Nanobody variants against an arsenate reductase family protein from Helicobacter

An asparagine on a helix of the target, an arsenate reductase family protein from an unclassified Helicobacter, forms hydrogen bonds with both CDR1 and CDR3 of the starting nanobody. The site around it mixes leucines and a methionine with charged and polar side chains. All structures and effects described here come from computational predictions of the interface, not from measurement.

Target sequence: MLLFGIKNCGSVQKARKFMDQRGIVYDFIDLKMNAPAKIDIQKWVELKGIEIVLNSKGATYKNLGLKNMDLDLSDKIDLCHKNPLLLKRPIIDNLKNNQILIGFNEEEYKTYFVRSEN

Starting nanobody sequence: EVQLVESGGGVVQPGGSLRLSCAASGFTFSNYVMYWYRQAAGIERELIASIRLEGMALYVKSVKGRFTISRDNSENTMYLQMNSLRAEDTGLYYCAKHPEPLLEVLISKRPAKLYWGQGTLVTVSS

Structure prediction before any mutation:
Amino acid sequence: MLLFGIKNCGSVQKARKFMDQRGIVYDFIDLKMNAPAKIDIQKWVELKGIEIVLNSKGATYKNLGLKNMDLDLSDKIDLCHKNPLLLKRPIIDNLKNNQILIGFNEEEYKTYFVRSEN
Amino acid sequence: EVQLVESGGGVVQPGGSLRLSCAASGFTFSNYVMYWYRQAAGIERELIASIRLEGMALYVKSVKGRFTISRDNSENTMYLQMNSLRAEDTGLYYCAKHPEPLLEVLISKRPAKLYWGQGTLVTVSS
């Protein structure tokens, strides 16, 4: 199970705390050092939609001037691959199935991790 | 000291082409996202194209397919190839630099103020 994020992101810290307190084992992938493969980003977009995967409401997206650009889906996926810090965080990818979590939502985490263990 | 010097502007007829250049100095050019903006008389500057460190180019709808942004990191120069020019493309064209390297932009929560060149004038008229 992979957790993608940035150590100093509040939502990532909440997700790690939730998982650590419950003994859930995961490998942390630091997005500052590691770009996810384009095929993995395509999978996440297929499962959750580009509006969830790409953080288009954050300061980084605005500071890069992306709001006014003519971006198709392929452009947005390329942006996420080349600039992984545009991805909404955290991303939990369970490599054994098509289940992913994007962003931290405690009720979603409880449903996913409690049900998976039961 | 950061310097951005635009050149290549001029007078051209509709349907014509121009190639703009932005010579950069005073910073590590290859680490920065670069932009082209334009300003028609009486209107605020508008972003028209951006280029990433690795050469990924993005465009606004009004210029996509007609304009090509590129960069040569070995020459510290950015270019704008403008084809199929129209009267509405008339304006002052500015090169702009993000104040921070790309990695710092990606982690920043604050709005950024760009560095600007002085501009080069493009006039599209018959």

Numbering is sequential along each chain and follows no antibody scheme. Each variant is made from the parent, the best design up to that point. At the start, binder Tyr35 and Arg110 engage the asparagine, target Asn63, while binder Met56 and Leu58 in CDR2 both rest on target Leu79.

Against the parent, M56L+L58Y likely loses on binding by a wide margin. In the parent, binder Met56 lies against target Asp75, Asp78 and Leu79, and binder Leu58 against target Met69, Leu71 and Leu79. The variant cannot be placed reliably on the target, so its contacts are unknown. A bulky tyrosine may crowd the hydrophobic patch, or leucine may fit less well than the flexible methionine, but the two effects cannot be separated. The parent is kept.

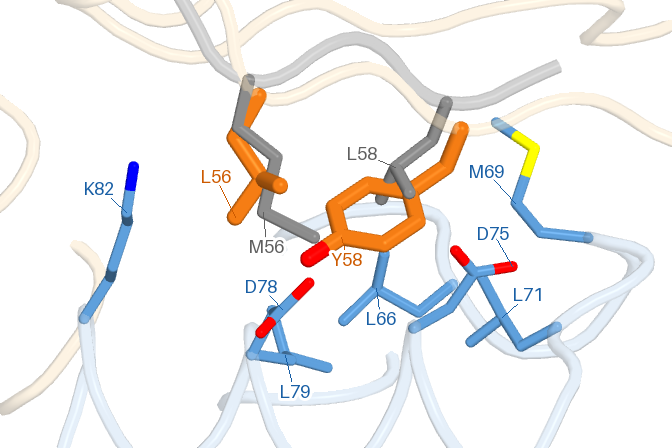
M56L+L58Y near target Met69, Leu71, Asp78 and Leu79, with old side chains in gray, new ones in orange and target residues in blue. Throughout, dashed lines are the polar contacts of just the one model drawn; the description keeps to bonds found in a majority of the models.

Owing to I107L in CDR3, the complex is predicted to strengthen. Binder Ile107 only grazes target Leu85, whereas leucine packs against both that residue and target Lys32. Moving the branch one carbon outward probably lets the side chain meet this surface more fully. Binder His98 also gains a hydrogen bond to the backbone of target Asn63. This variant becomes the parent.

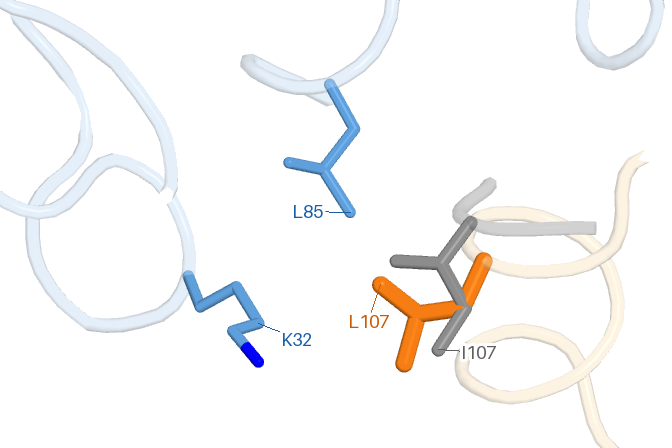
I107L beside target Lys32 and Leu85.

The M56N+L58V change seems to hurt predicted binding severely. No dependable arrangement of the complex emerges, so there are no new contacts to compare with the packing of binder Met56 and Leu58 around target Leu79. Asparagine is shorter and more polar than methionine, and valine is shorter than leucine, so together they may leave too little nonpolar surface to cover the patch. Neither mutation is carried forward.

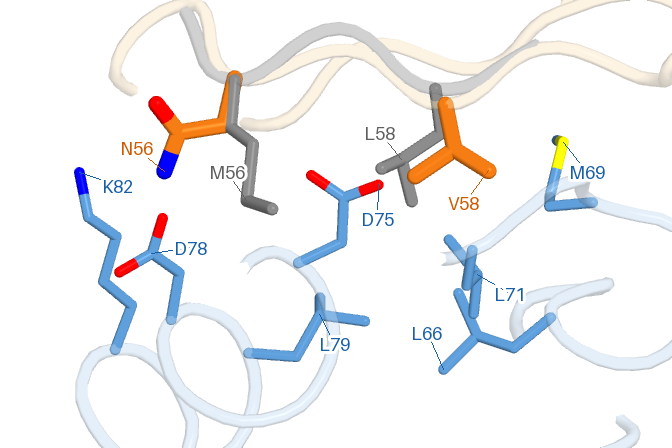
M56N+L58V laid onto the parent's pose, near target Met69, Leu71, Asp78 and Leu79.

Once L53P+P99L is introduced, the modelled interaction between nanobody and target strengthens. Neither binder position, 53 in CDR2 or 99 in CDR3, holds a consistent contact with the target before or after, so contacts do not explain the gain. Proline restricts the backbone, and adding one to CDR2 while removing one from CDR3 may alter how the loops sit. Both mutations pass into the parent, with their separate contributions unknown.

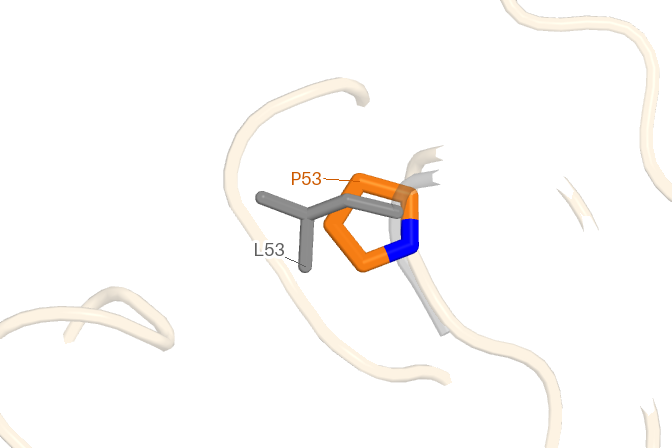
L53P, with no target residue near enough to be drawn.

Compared with this parent, P111N likely ties on predicted binding. Proline and asparagine at this CDR3 position each just brush target Asn63, and the new amide finds no hydrogen bond across the interface. The side chain appears peripheral, and binder Pro111 stays.

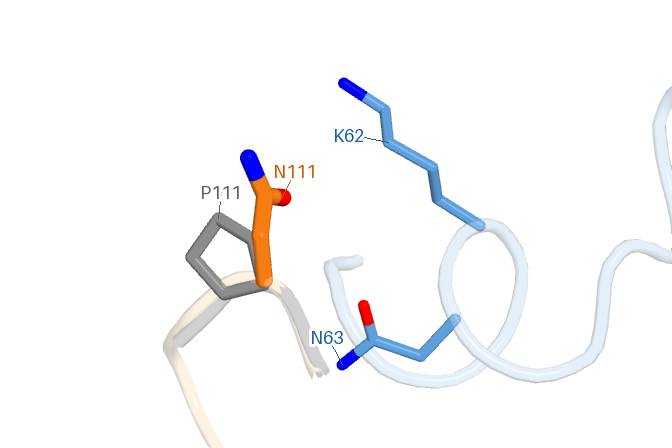
P111N near target Lys62 and Asn63.

With A112T, the complex is expected to hold as before. Binder Ala112 packs against target Asn63 and hydrogen bonds to it through its own backbone, and threonine does the same, as suits a contact that relies on the main chain. Binder Val105 gains packing on target Leu64 without evident benefit, and the mutation is not retained.

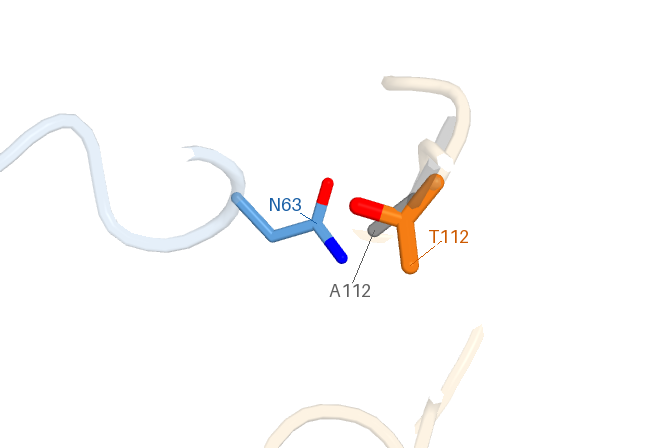
A112T beside target Asn63.

The Y35D+V105I change appears to hurt binding in the model. Binder Tyr35 lightly touches target Asn63 and Leu64, whereas aspartate has no lasting contact. Binder Ile105 packs on target Leu64, which valine only skims, and binder Leu102 and Leu106 gain packing on target Leu64 and Leu86, respectively. However, binder His98 and Leu106 lose their respective hydrogen bonds to target Asn63 and Thr60, and binder Leu58 no longer packs on target Leu79. These losses may outweigh the added packing, although either mutation could cause them. The parent stands.

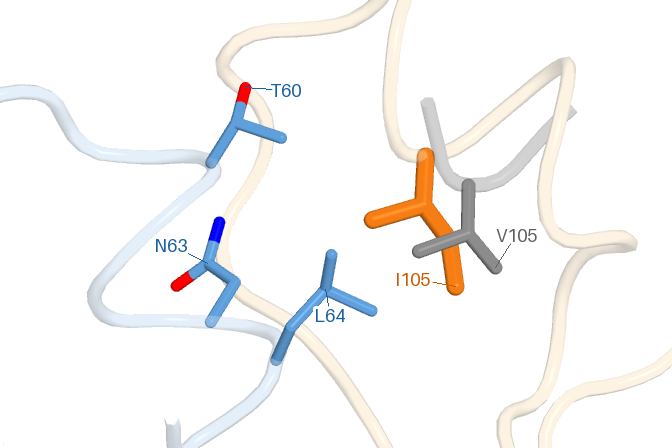
V105I among target Thr60, Asn63 and Leu64.

Once R52F is introduced in CDR2, the predicted interaction strengthens. Binder Arg52 hydrogen bonds to target Asn83 and to the backbone of target Lys82. Phenylalanine gives up those bonds and settles against target Leu64, Leu79 and Asn83. A nonpolar ring plausibly suits the space between two leucines better than a charged group, which is costly to remove from water. Elsewhere, binder Val105 gains packing on target Leu64, and binder Met56 loses packing on target Lys82. R52F is carried forward.

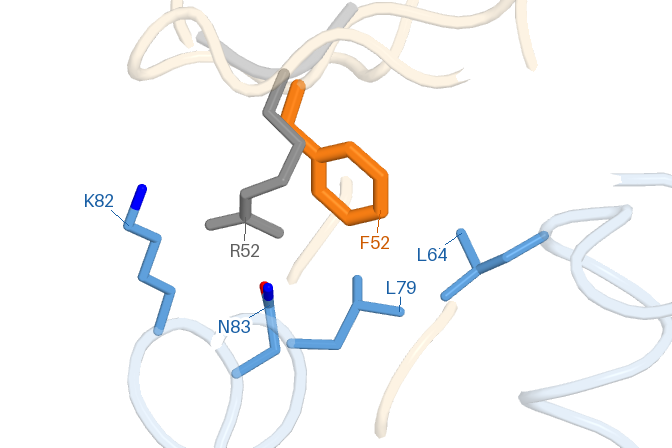
R52F among target Leu64, Leu79, Lys82 and Asn83.

Against the new parent, Y59R is predicted to tie on binding. Binder Tyr59 and target Asp70 share a hydrogen bond between their backbones, which arginine preserves, so the side chain probably matters little. Binder Met56 gains packing on target Asp75, while binder Lys64 loses its hydrogen bond to the backbone of target Asp70. The parent keeps tyrosine.

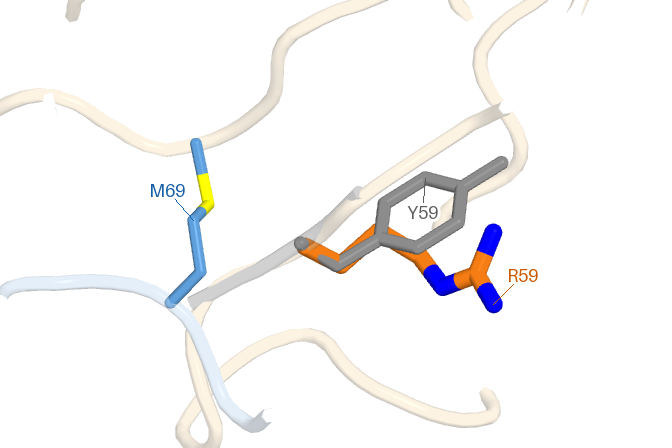
Y59R near target Met69.

With L103G in CDR3, the computed complex stays about as strong as before. Binder Leu103 makes only glancing contact with target Leu85, and glycine makes none that persists. Binder Leu106 also stops packing on target Thr60. The removed leucine seems to contribute little, but its removal brings no advantage and is not adopted.

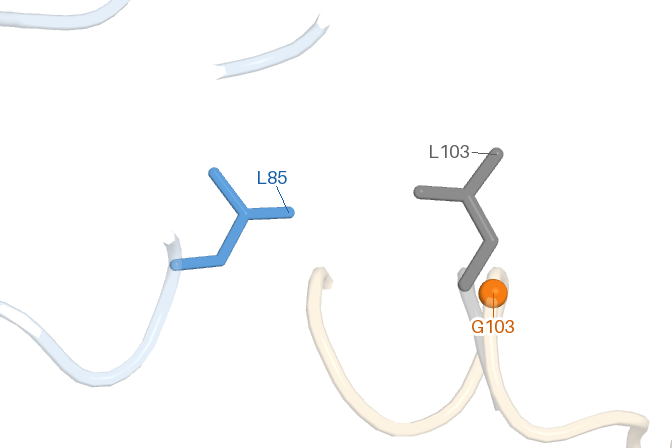
L103G near target Leu85.

The E54S change seems to do nothing to predicted binding. Binder Glu54 leans on target Lys82 without forming a salt bridge, and the shorter serine scarcely reaches it. This suggests that the neighbouring opposite charges add little here. Glutamate remains in the parent.

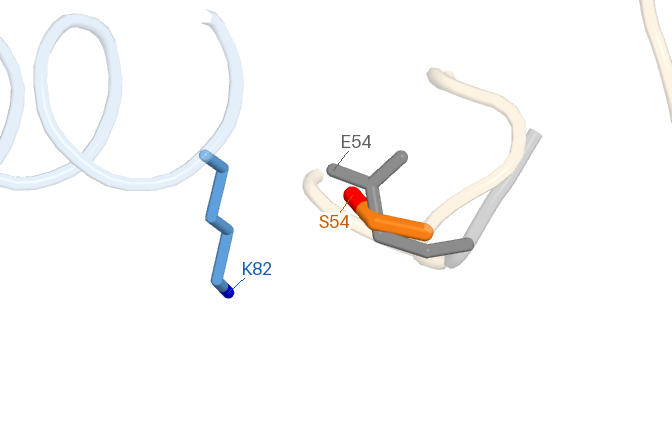
E54S beside target Lys82.

After L102I is introduced, the modelled interaction persists essentially unaltered. Binder Leu102 sits at the fringe of target Leu64 and Asn83, and isoleucine keeps only the faint contact with the latter. Binder Met56 regains packing on target Lys82. Neither isomer appears engaged enough for its shape to matter, and the parent is unchanged.

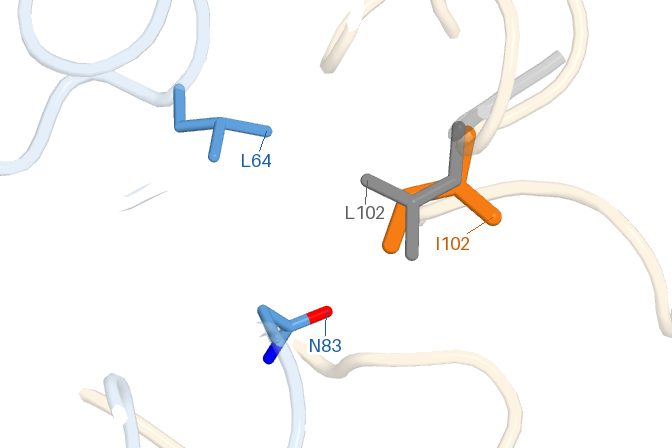
L102I near target Leu64 and Asn83.

Relative to the parent, Y59F+L107E likely ties on computed binding. Binder Phe59 keeps the backbone hydrogen bond with target Asp70. Binder Leu107 packs on target Lys32 and Leu85, whereas glutamate leaves the leucine, still lies along the lysine and forms a salt bridge with it. The charge pair may compensate for the lost hydrophobic contact, though no variant tests L107E alone. Neither mutation is kept.

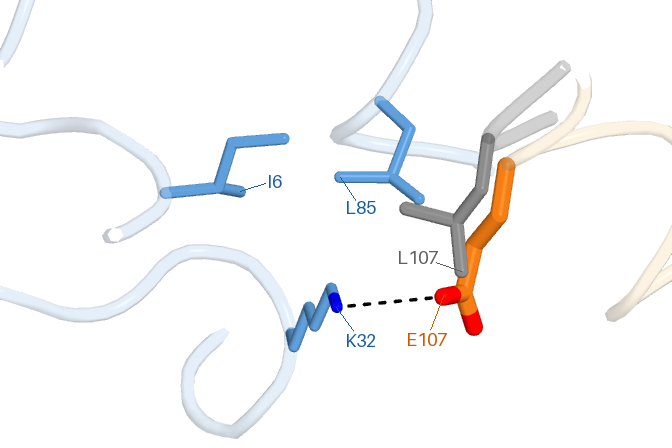
L107E among target Ile6, Lys32 and Leu85.

Owing to V33T+H98Y, the complex is predicted to weaken. Binder Val33 has a marginal contact with target Leu64 that threonine does not sustain. Binder Tyr98 keeps the histidine's hydrogen bond to the backbone of target Asn63 and adds packing there, and binder Met56 gains packing on target Asp75. These contacts do not account for the decline. A hydroxyl near a hydrophobic surface or the bulk of the larger ring could be responsible, and both mutations are dropped.

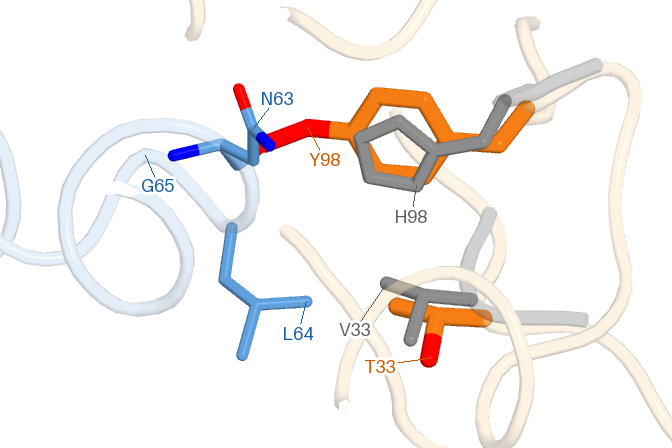
V33T+H98Y near target Asn63, Leu64 and Gly65.

The E54D+M56I change appears to leave predicted binding where it is. Binder Asp54 packs on target Lys82 as glutamate does. Binder Ile56 keeps the methionine's contacts with target Asp78 and Leu79 and adds target Lys82, while binder Leu58 picks up target Asp75. A branched hydrophobic residue can thus apparently fill position 56, but the variant does not replace the parent.

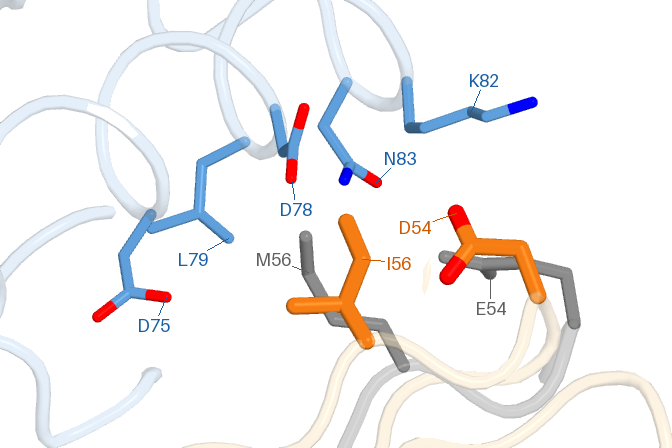
E54D+M56I near target Asp75, Asp78, Leu79 and Lys82.

When L58V is introduced alone, the interaction is expected to persist at about the same strength. Valine retains the packing of binder Leu58 on target Met69 and Leu71 but falls short of target Leu79, and binder Met56 gains target Asp75. This points to M56N, or the combination, as the source of the large loss with M56N+L58V. The inference is tentative, because binder Phe52 now also covers target Leu79 and may cushion the change. Leucine is retained.

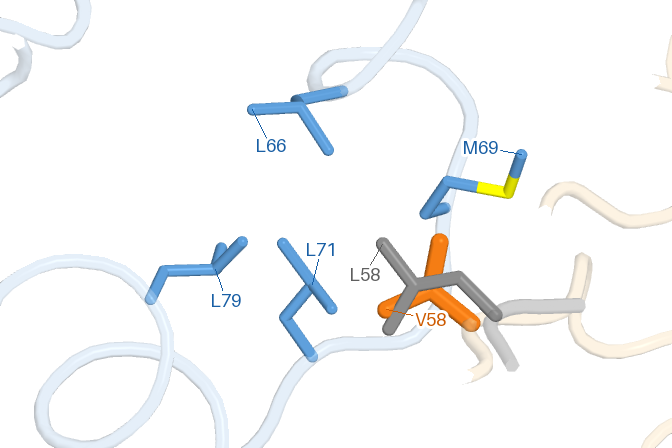
L58V among target Leu66, Met69, Leu71 and Leu79.

Against the parent, H98N likely ties on modelled binding. Asparagine reproduces the hydrogen bond from binder His98 to the backbone of target Asn63, consistent with an amide standing in for a ring nitrogen. Binder Phe52 and Leu102 gain packing on target Leu66 and Leu64, respectively, with no clear net effect. Histidine stays.

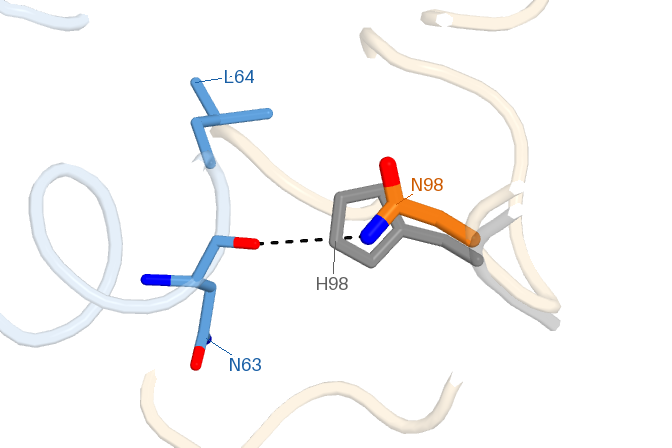
H98N beside target Asn63 and Leu64.

The best design overall carries R52F+L53P+P99L+I107L. It is predicted to bind far better than the starting nanobody, and its interface is modelled with confidence.

Final nanobody sequence: EVQLVESGGGVVQPGGSLRLSCAASGFTFSNYVMYWYRQAAGIERELIASIFPEGMALYVKSVKGRFTISRDNSENTMYLQMNSLRAEDTGLYYCAKHLEPLLEVLLSKRPAKLYWGQGTLVTVSS

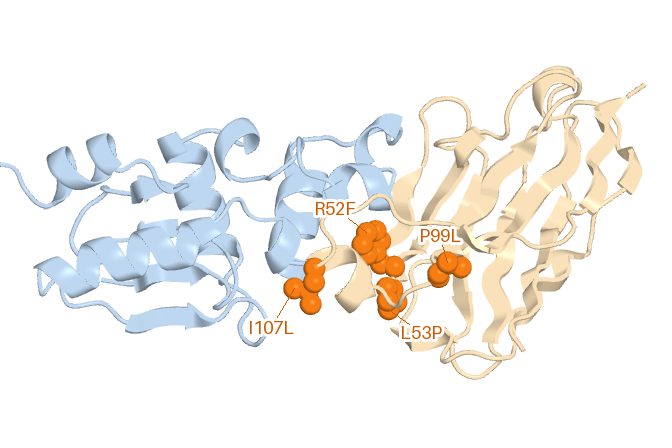
The whole final complex, with the target in pale blue, the binder in pale orange and side chains that differ from the start as orange spheres.

For this target, the predictions favor a hydrophobic CDR2 face. An aromatic ring at binder position 52 spans target Leu64 and Leu79, methionine or isoleucine at 56 covers target Asp78 and Leu79, and leucine or valine at 58 meets target Met69 and Leu71. In CDR3, binder Leu106 lies against target Thr60, Asn83, Leu85 and Leu86, and position 107 does best with a side chain that reaches target Lys32, as leucine and glutamate do. Binder Pro53 and Leu99 are favored as a pair, possibly for loop shape.

The polar contacts depend largely on backbone atoms. Target Asn63 is held by histidine or asparagine at binder position 98 and by the main chain at 110 and 112. Target Asp70 pairs with the binder backbone at 59 and forms a salt bridge with binder Lys64. Binder positions 54, 59, 102, 103, 111 and 112 tolerate the substitutions tried but gain nothing from them. The predictions most strongly disfavor M56L+L58Y and M56N+L58V, which bring bulk or polarity to the hydrophobic face. They also disfavor Y35D+V105I and V33T+H98Y, each of which couples a more polar CDR1 residue with a larger one in CDR3.